A methionine flanked by acidic side chains stands out at this site on myosin light polypeptide 6, where two isoleucines and a tyrosine of the starting minibinder gather around it. The binder has two helices and 63 residues.

Target sequence: MCDFTEDQTAEFKEAFQLFDRTGDGKILYSQCGDVMRALGQNPTNAEVLKVLGNPKSDEMNVKVLDFEHFLPMLQTVAKNKDQGTYEDYVEGLRVFDKEGNGTVMGAEIRHVLVTLGEKMTEEEVEMLVAGHEDSNGCINYEAFVRHILSG

Starting binder: SRREEIERIIRIYDSIVDKFRRALEKAEKAGDKEKAAMTAFILKLAARMLGQEATQLLRYLRQ

Predicted structure:
Amino acid sequence: MCDFTEDQTAEFKEAFQLFDRTGDGKILYSQCGDVMRALGQNPTNAEVLKVLGNPKSDEMNVKVLDFEHFLPMLQTVAKNKDQGTYEDYVEGLRVFDKEGNGTVMGAEIRHVLVTLGEKMTEEEVEMLVAGHEDSNGCINYEAFVRHILSG
Amino acid sequence: SRREEIERIIRIYDSIVDKFRRALEKAEKAGDKEKAAMTAFILKLAARMLGQEATQLLRYLRQ
């Protein structure tokens, strides 16, 4: 059973409200997947469409949902396994720890980011990496994962 | 202002998530399973970081 605690639900509602840019308590259908991913889920686009009831493509930027309807959709997605535990994040980052010393070089992460996707701005790279590097340009990834999971 | 800085940070993370979502779709369409798996991991990490920032910003704004 994958029920969220009251503390988790409160955090999810707060995060949902940040994506509610109009302040009316609702987000667009097209935002649904983004909010779920921001809350630690990794649904495919097809999974997002399924929980929304398979809306037509022209409805995605018109129809809205409130948090009361969003939360059960998030629960449905969360019951799909592979939600990213502490061990999953640490093992994913350990791939970059060539010395086996518990750290990864920010430069290696920056290289991967450039290789995997679209060109990122300097602000985007700094937001992902530089805020978490120590004075040597290294990230203690176990501490980092504990930080992002404790919030 | 402080509100404007907070909104800027959210927009930066939204942009990051969008870029990796598109990269994941591209890798999946290409059938590149190793790239798709790595991209999915990075997307999950970035989205979790966005969620943490969103929560901290909400706590600040509620003062």

That methionine is target Met127, which meets binder helix 1, while helix 2 lies against target Tyr89, Phe144 and Ile148. All structures and outcomes here are computed, and none has been measured.

## Round 1: Ile16→Lys

Binder Ile16, in helix 1, rests against target Glu124 and Leu128. Carrying Ile16→Lys, the binder is predicted to bind less well than the start, so isoleucine stays. The variant cannot be placed reliably. Lysine might seem to suit the glutamate, but burying a charge beside the leucine probably costs more.

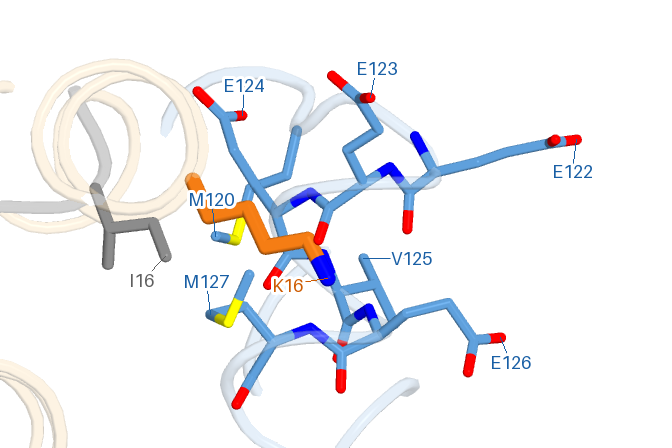
Ile16→Lys laid onto the earlier pose, with the old side chain gray, the new one orange and target residues, including Met120, Glu124 and Met127, blue. Here and below, any dashes link polar atoms that lie close in one sampled model; only those that persist from model to model count as bonds in the text.

## Round 2: Met38→Phe

In helix 2, binder Met38 touches target Phe96. Basically, Met38→Phe leaves predicted binding where it was, and the edit is dropped. The ring reaches target Val112 and Leu116 as well as Phe96, so this patch appears to accept extra bulk without rewarding it.

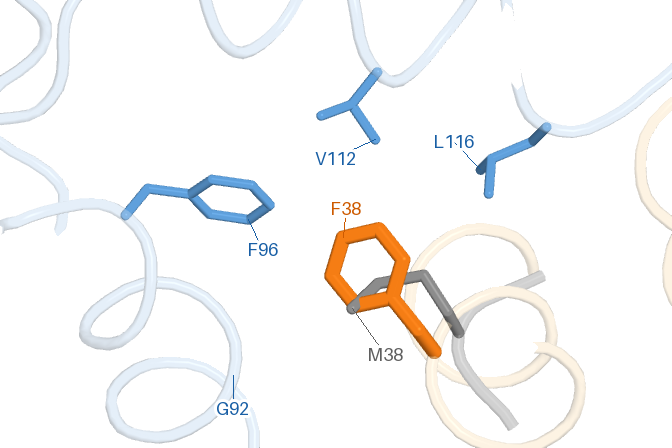
Met38→Phe with target Gly92, Phe96, Val112 and Leu116.

## Round 3: Ala46→Tyr

Binder Ala46, in helix 2, only grazes target Leu128. Modelled binding with Ala46→Tyr holds, and alanine stays. Tyrosine packs against Leu128, but binder Met49 loses target His132, so gain and loss may cancel.

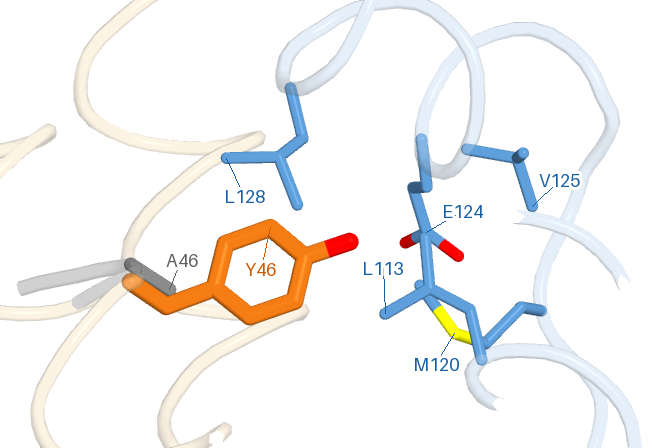
Ala46→Tyr with target Leu113, Met120 and Leu128.

## Round 4: Leu45→Ile

Binder Leu45, in helix 2, sits among target Tyr89, Leu93 and Phe144. The Leu45→Ile variant is expected to bind more strongly than the start and becomes the best design so far.

Isoleucine keeps the same partners, while binder Phe20 gains target Leu116 and Gly117. Moving the side chain's branch toward the backbone may subtly improve the fit, although the local contacts don't explain the gain.

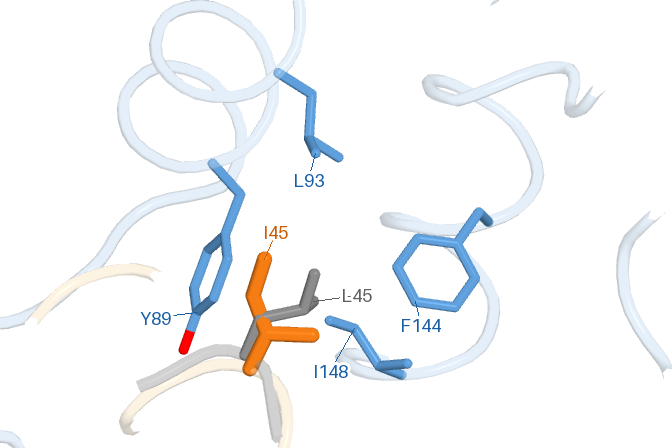
Leu45→Ile with target Tyr89, Leu93, Phe144 and Ile148.

## Round 5: Arg48→Met

Binder Arg48, in helix 2, lies against target Ile148 and Leu149 and hydrogen-bonds to their backbone. With Arg48→Met, the binder is predicted to underperform the best design so far by a wide margin, so arginine stays. No dependable pose emerges. Methionine's side chain cannot donate those hydrogen bonds, which this version of the binder may rely on.

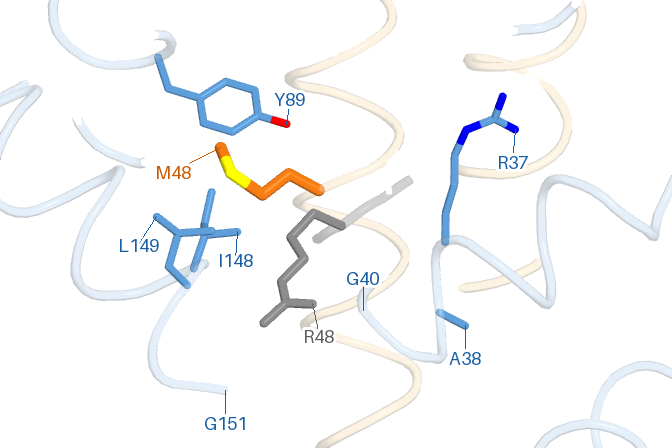
Arg48→Met with target Arg37, Tyr89, Ile148 and Leu149.

## Round 6: Leu50→Val

Binder Leu50, in helix 2, currently has no lasting contact with the target. Under Leu50→Val, computed affinity goes down, and the edit is dropped. Valine touches target Phe19, while binder Lys19 stops packing against target Lys119. Valine's weaker preference for helices could contribute to the decline.

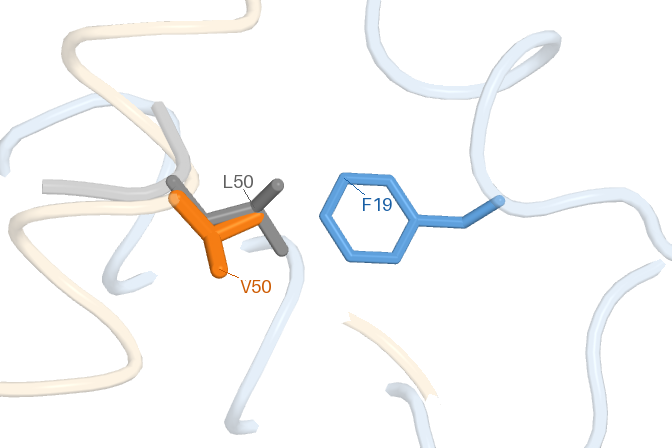
Leu50→Val with target Phe19.

## Round 7: Lys26→Phe

Binder Lys26, in helix 1, forms a salt bridge with target Glu118. Carrying Lys26→Phe, the binder has weaker predicted binding than the best design so far, so lysine stays. The ring finds no steady target partner, which suggests that a useful charge pair has been traded for exposed hydrophobic surface.

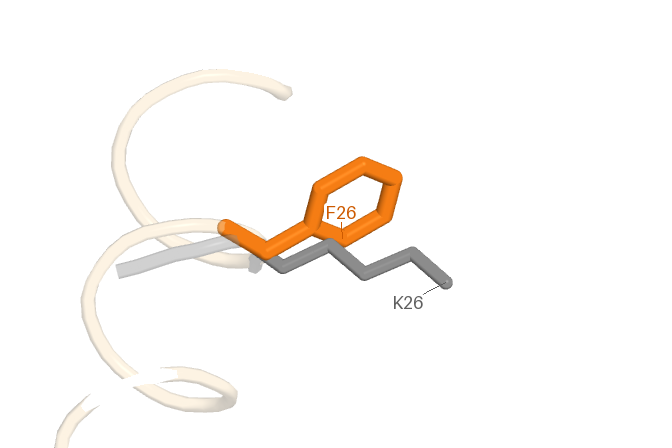
Lys26→Phe, with the old binder laid onto the new pose and no target residue near enough to draw.

## Round 8: Arg48→Val

Binder Arg48 still bonds to the backbone of target Ile148 and Leu149. Basically, Arg48→Val pushes predicted binding downward, and the edit is dropped. The variant's placement is uncertain. Losing those bonds is again a plausible cost in this design, and valine also suits helices poorly.

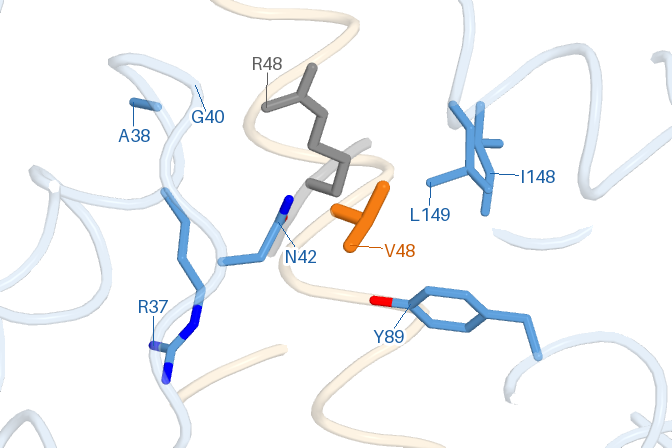
Arg48→Val with target Asn42, Tyr89, Ile148 and Leu149.

## Round 9: Thr39→Val

Binder Thr39, in helix 2, just brushes target Leu116. Computed binding with Thr39→Val worsens, so threonine stays. Valine does pack against Leu116, but binder Phe20 loses that same partner and binder Lys26 loses its bridge to target Glu118. The new contact may displace more useful ones.

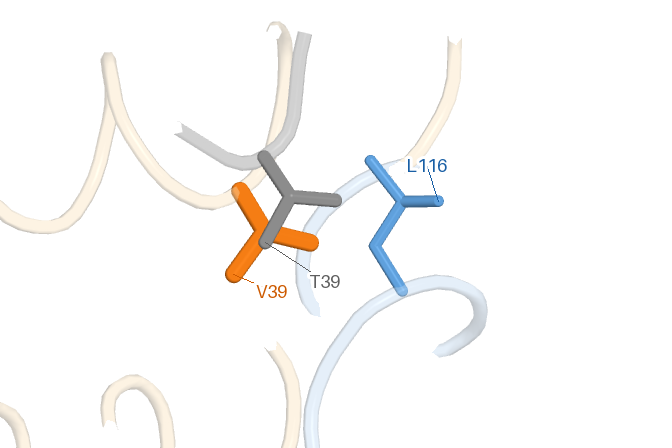
Thr39→Val with target Leu116.

## Round 10: Gln52→Gly

Binder Gln52, in helix 2, touches target Ile148 and hydrogen-bonds to the backbone of target Gly151. The Gln52→Gly variant is expected to bind more weakly than the best design so far and is set aside. Glycine only skims Gly151. It probably pays for both the missing side chain and a more flexible helix.

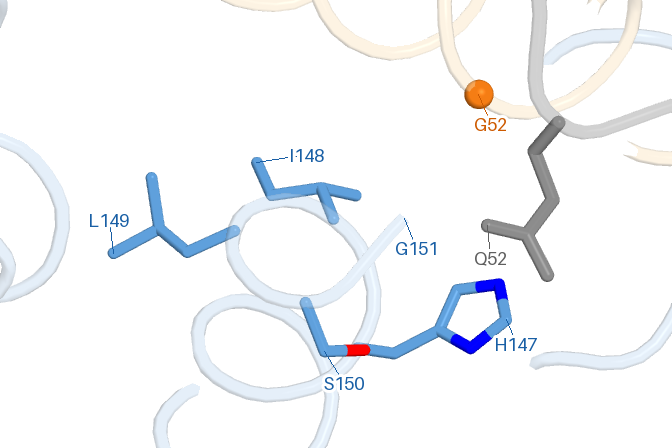
Gln52→Gly with target His147 through Gly151.

## Round 11: Arg21→Glu

Binder Arg21, in helix 1, forms a salt bridge with target Asp34, and Arg21→Glu reverses its charge. The variant is predicted to outperform the best design so far by a large margin and takes its place.

Glutamate hydrogen-bonds to target Thr44 and the backbone of Asn45 and Ala46, while binder Asp14 gains a bond to Asn45. This target loop likely suits a carboxylate because its hydroxyl and backbone NH groups are hydrogen-bond donors.

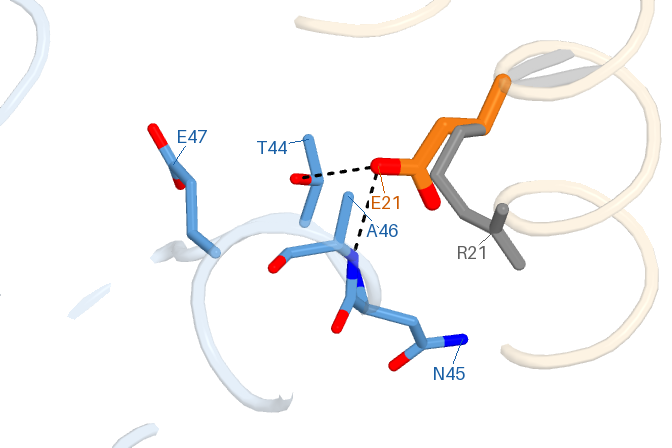
Arg21→Glu with target Thr44, Asn45, Ala46 and Glu47, the old binder laid onto the new pose.

## Round 12: Gly51→Leu

Binder Gly51, in helix 2, makes only glancing contact with target Arg37 and Asn42. Under Gly51→Leu, predicted affinity drops steeply, so glycine stays. The binder shifts, leucine meets target Ala15 and Ala38, and binder Asp14 loses its bond to target Asn45. The earlier pose probably has no room for so much bulk.

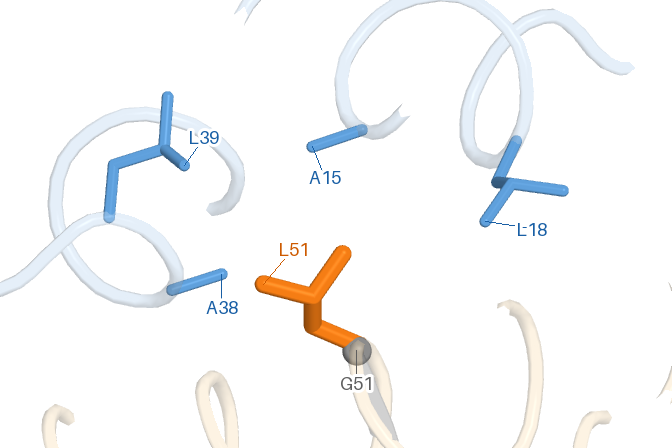
Gly51→Leu with target Ala15, Leu18, Ala38 and Leu39, the old binder laid onto the new pose.

## Round 13: Asp18→Glu

Binder Asp18, in helix 1, hydrogen-bonds to target Asn45. Carrying Asp18→Glu, the binder falls behind the best design so far in modelled binding, and the edit is dropped. Glutamate hardly engages Asn45. Since the charge is unchanged, the extra methylene likely spoils the bond's geometry.

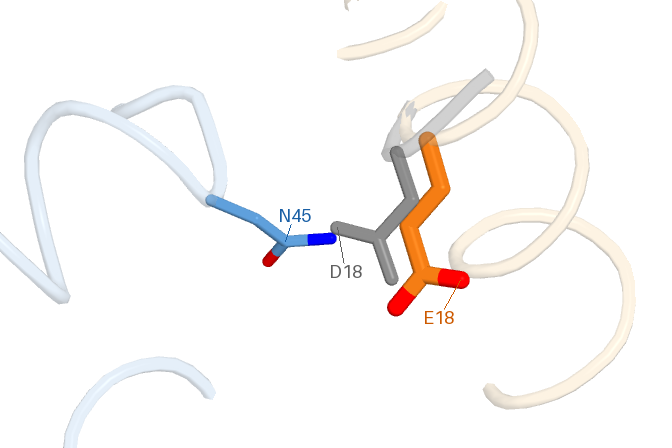
Asp18→Glu with target Asn45.

## Round 14: Lys35→Glu

Binder Lys35, in helix 2, leans on target Leu116. Basically, Lys35→Glu moves predicted binding neither way, and lysine stays. Glutamate keeps the contact, which suggests that the side chain's carbon stem matters more than its charge.

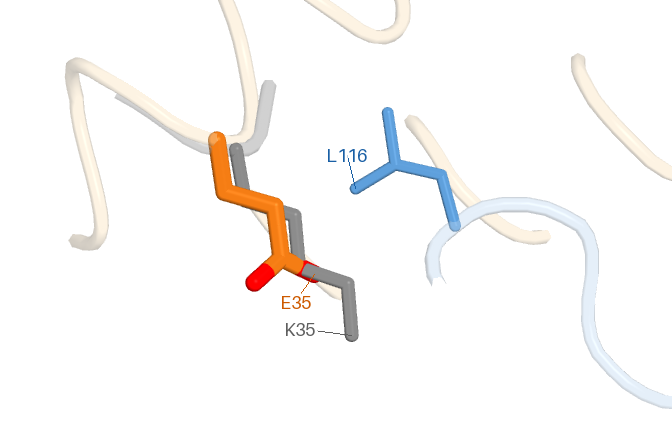
Lys35→Glu with target Leu116.

## Round 15: Thr55→Arg

Binder Thr55, in helix 2, scarcely reaches target Arg37 and Ala38. Predicted binding with Thr55→Arg improves, making this the best design so far.

Arginine hydrogen-bonds to target Asn42 and the backbone of Arg37, Gln41 and Gly151, and packs along Ala38 and Gly40. Its length and donor groups probably let it bridge this loop region and the target's C-terminus.

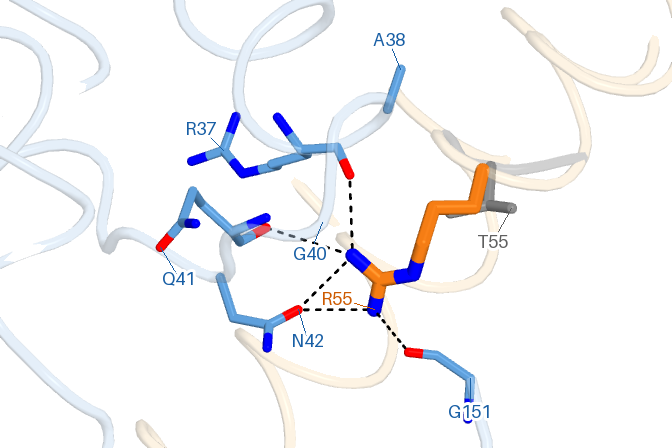
Thr55→Arg with target Arg37, Gln41, Asn42 and Gly151.

## Round 16: Arg48→Ala

Binder Arg48 now pairs with target Asp82, hydrogen-bonds to Tyr89 and touches Asn42, Ile148 and Leu149. The Arg48→Ala variant is expected to bind on par with the best design so far and is not kept.

Alanine retains only target Ile148, so the contacts don't explain the tolerance. Binder Glu21 and Arg55 may now secure the pose, or alanine may simply fit better than methionine or valine. Those were tried in an earlier design, so the explanations cannot be separated.

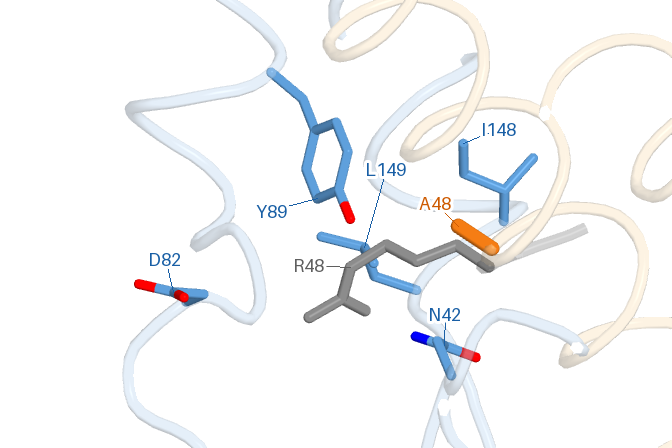
Arg48→Ala with target Asn42, Asp82, Tyr89, Ile148 and Leu149.

## What the predictions favor

The best design overall carries Leu45→Ile, Arg21→Glu and Thr55→Arg. It is predicted to bind far better than the start, with a confidently modelled interface.

Final binder: SRREEIERIIRIYDSIVDKFERALEKAEKAGDKEKAAMTAFILKIAARMLGQEARQLLRYLRQ

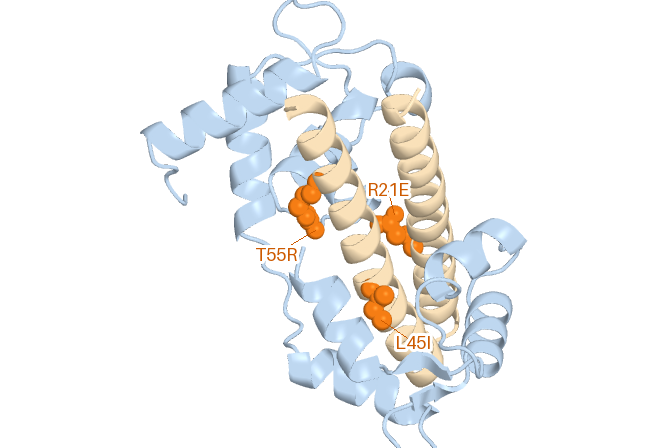
The final complex, with the target pale blue, the binder pale orange and side chains that differ from the start as orange spheres.

The predictions favor hydrophobic packing combined with well-placed hydrogen bonds. Isoleucine suits binder position 16, against target Leu128, and position 45, against target Tyr89 and Phe144. The target's Thr44–Ala46 loop favors glutamate at binder position 21 and the shorter aspartate at 18. Binder Gln52 and Arg55 supply long polar side chains that reach the target's backbone, and binder Lys26 complements target Glu118.

The predictions disfavor lysine at binder position 16, phenylalanine at 26, valine at 39 or 50, bulk at 51 and glycine at 52. Aromatic rings at 38 or 46 and charge reversal at 35 bring no clear gain. Binder position 48 needs checking in each new context, since methionine and valine hurt an earlier design while alanine is tolerated in the final one.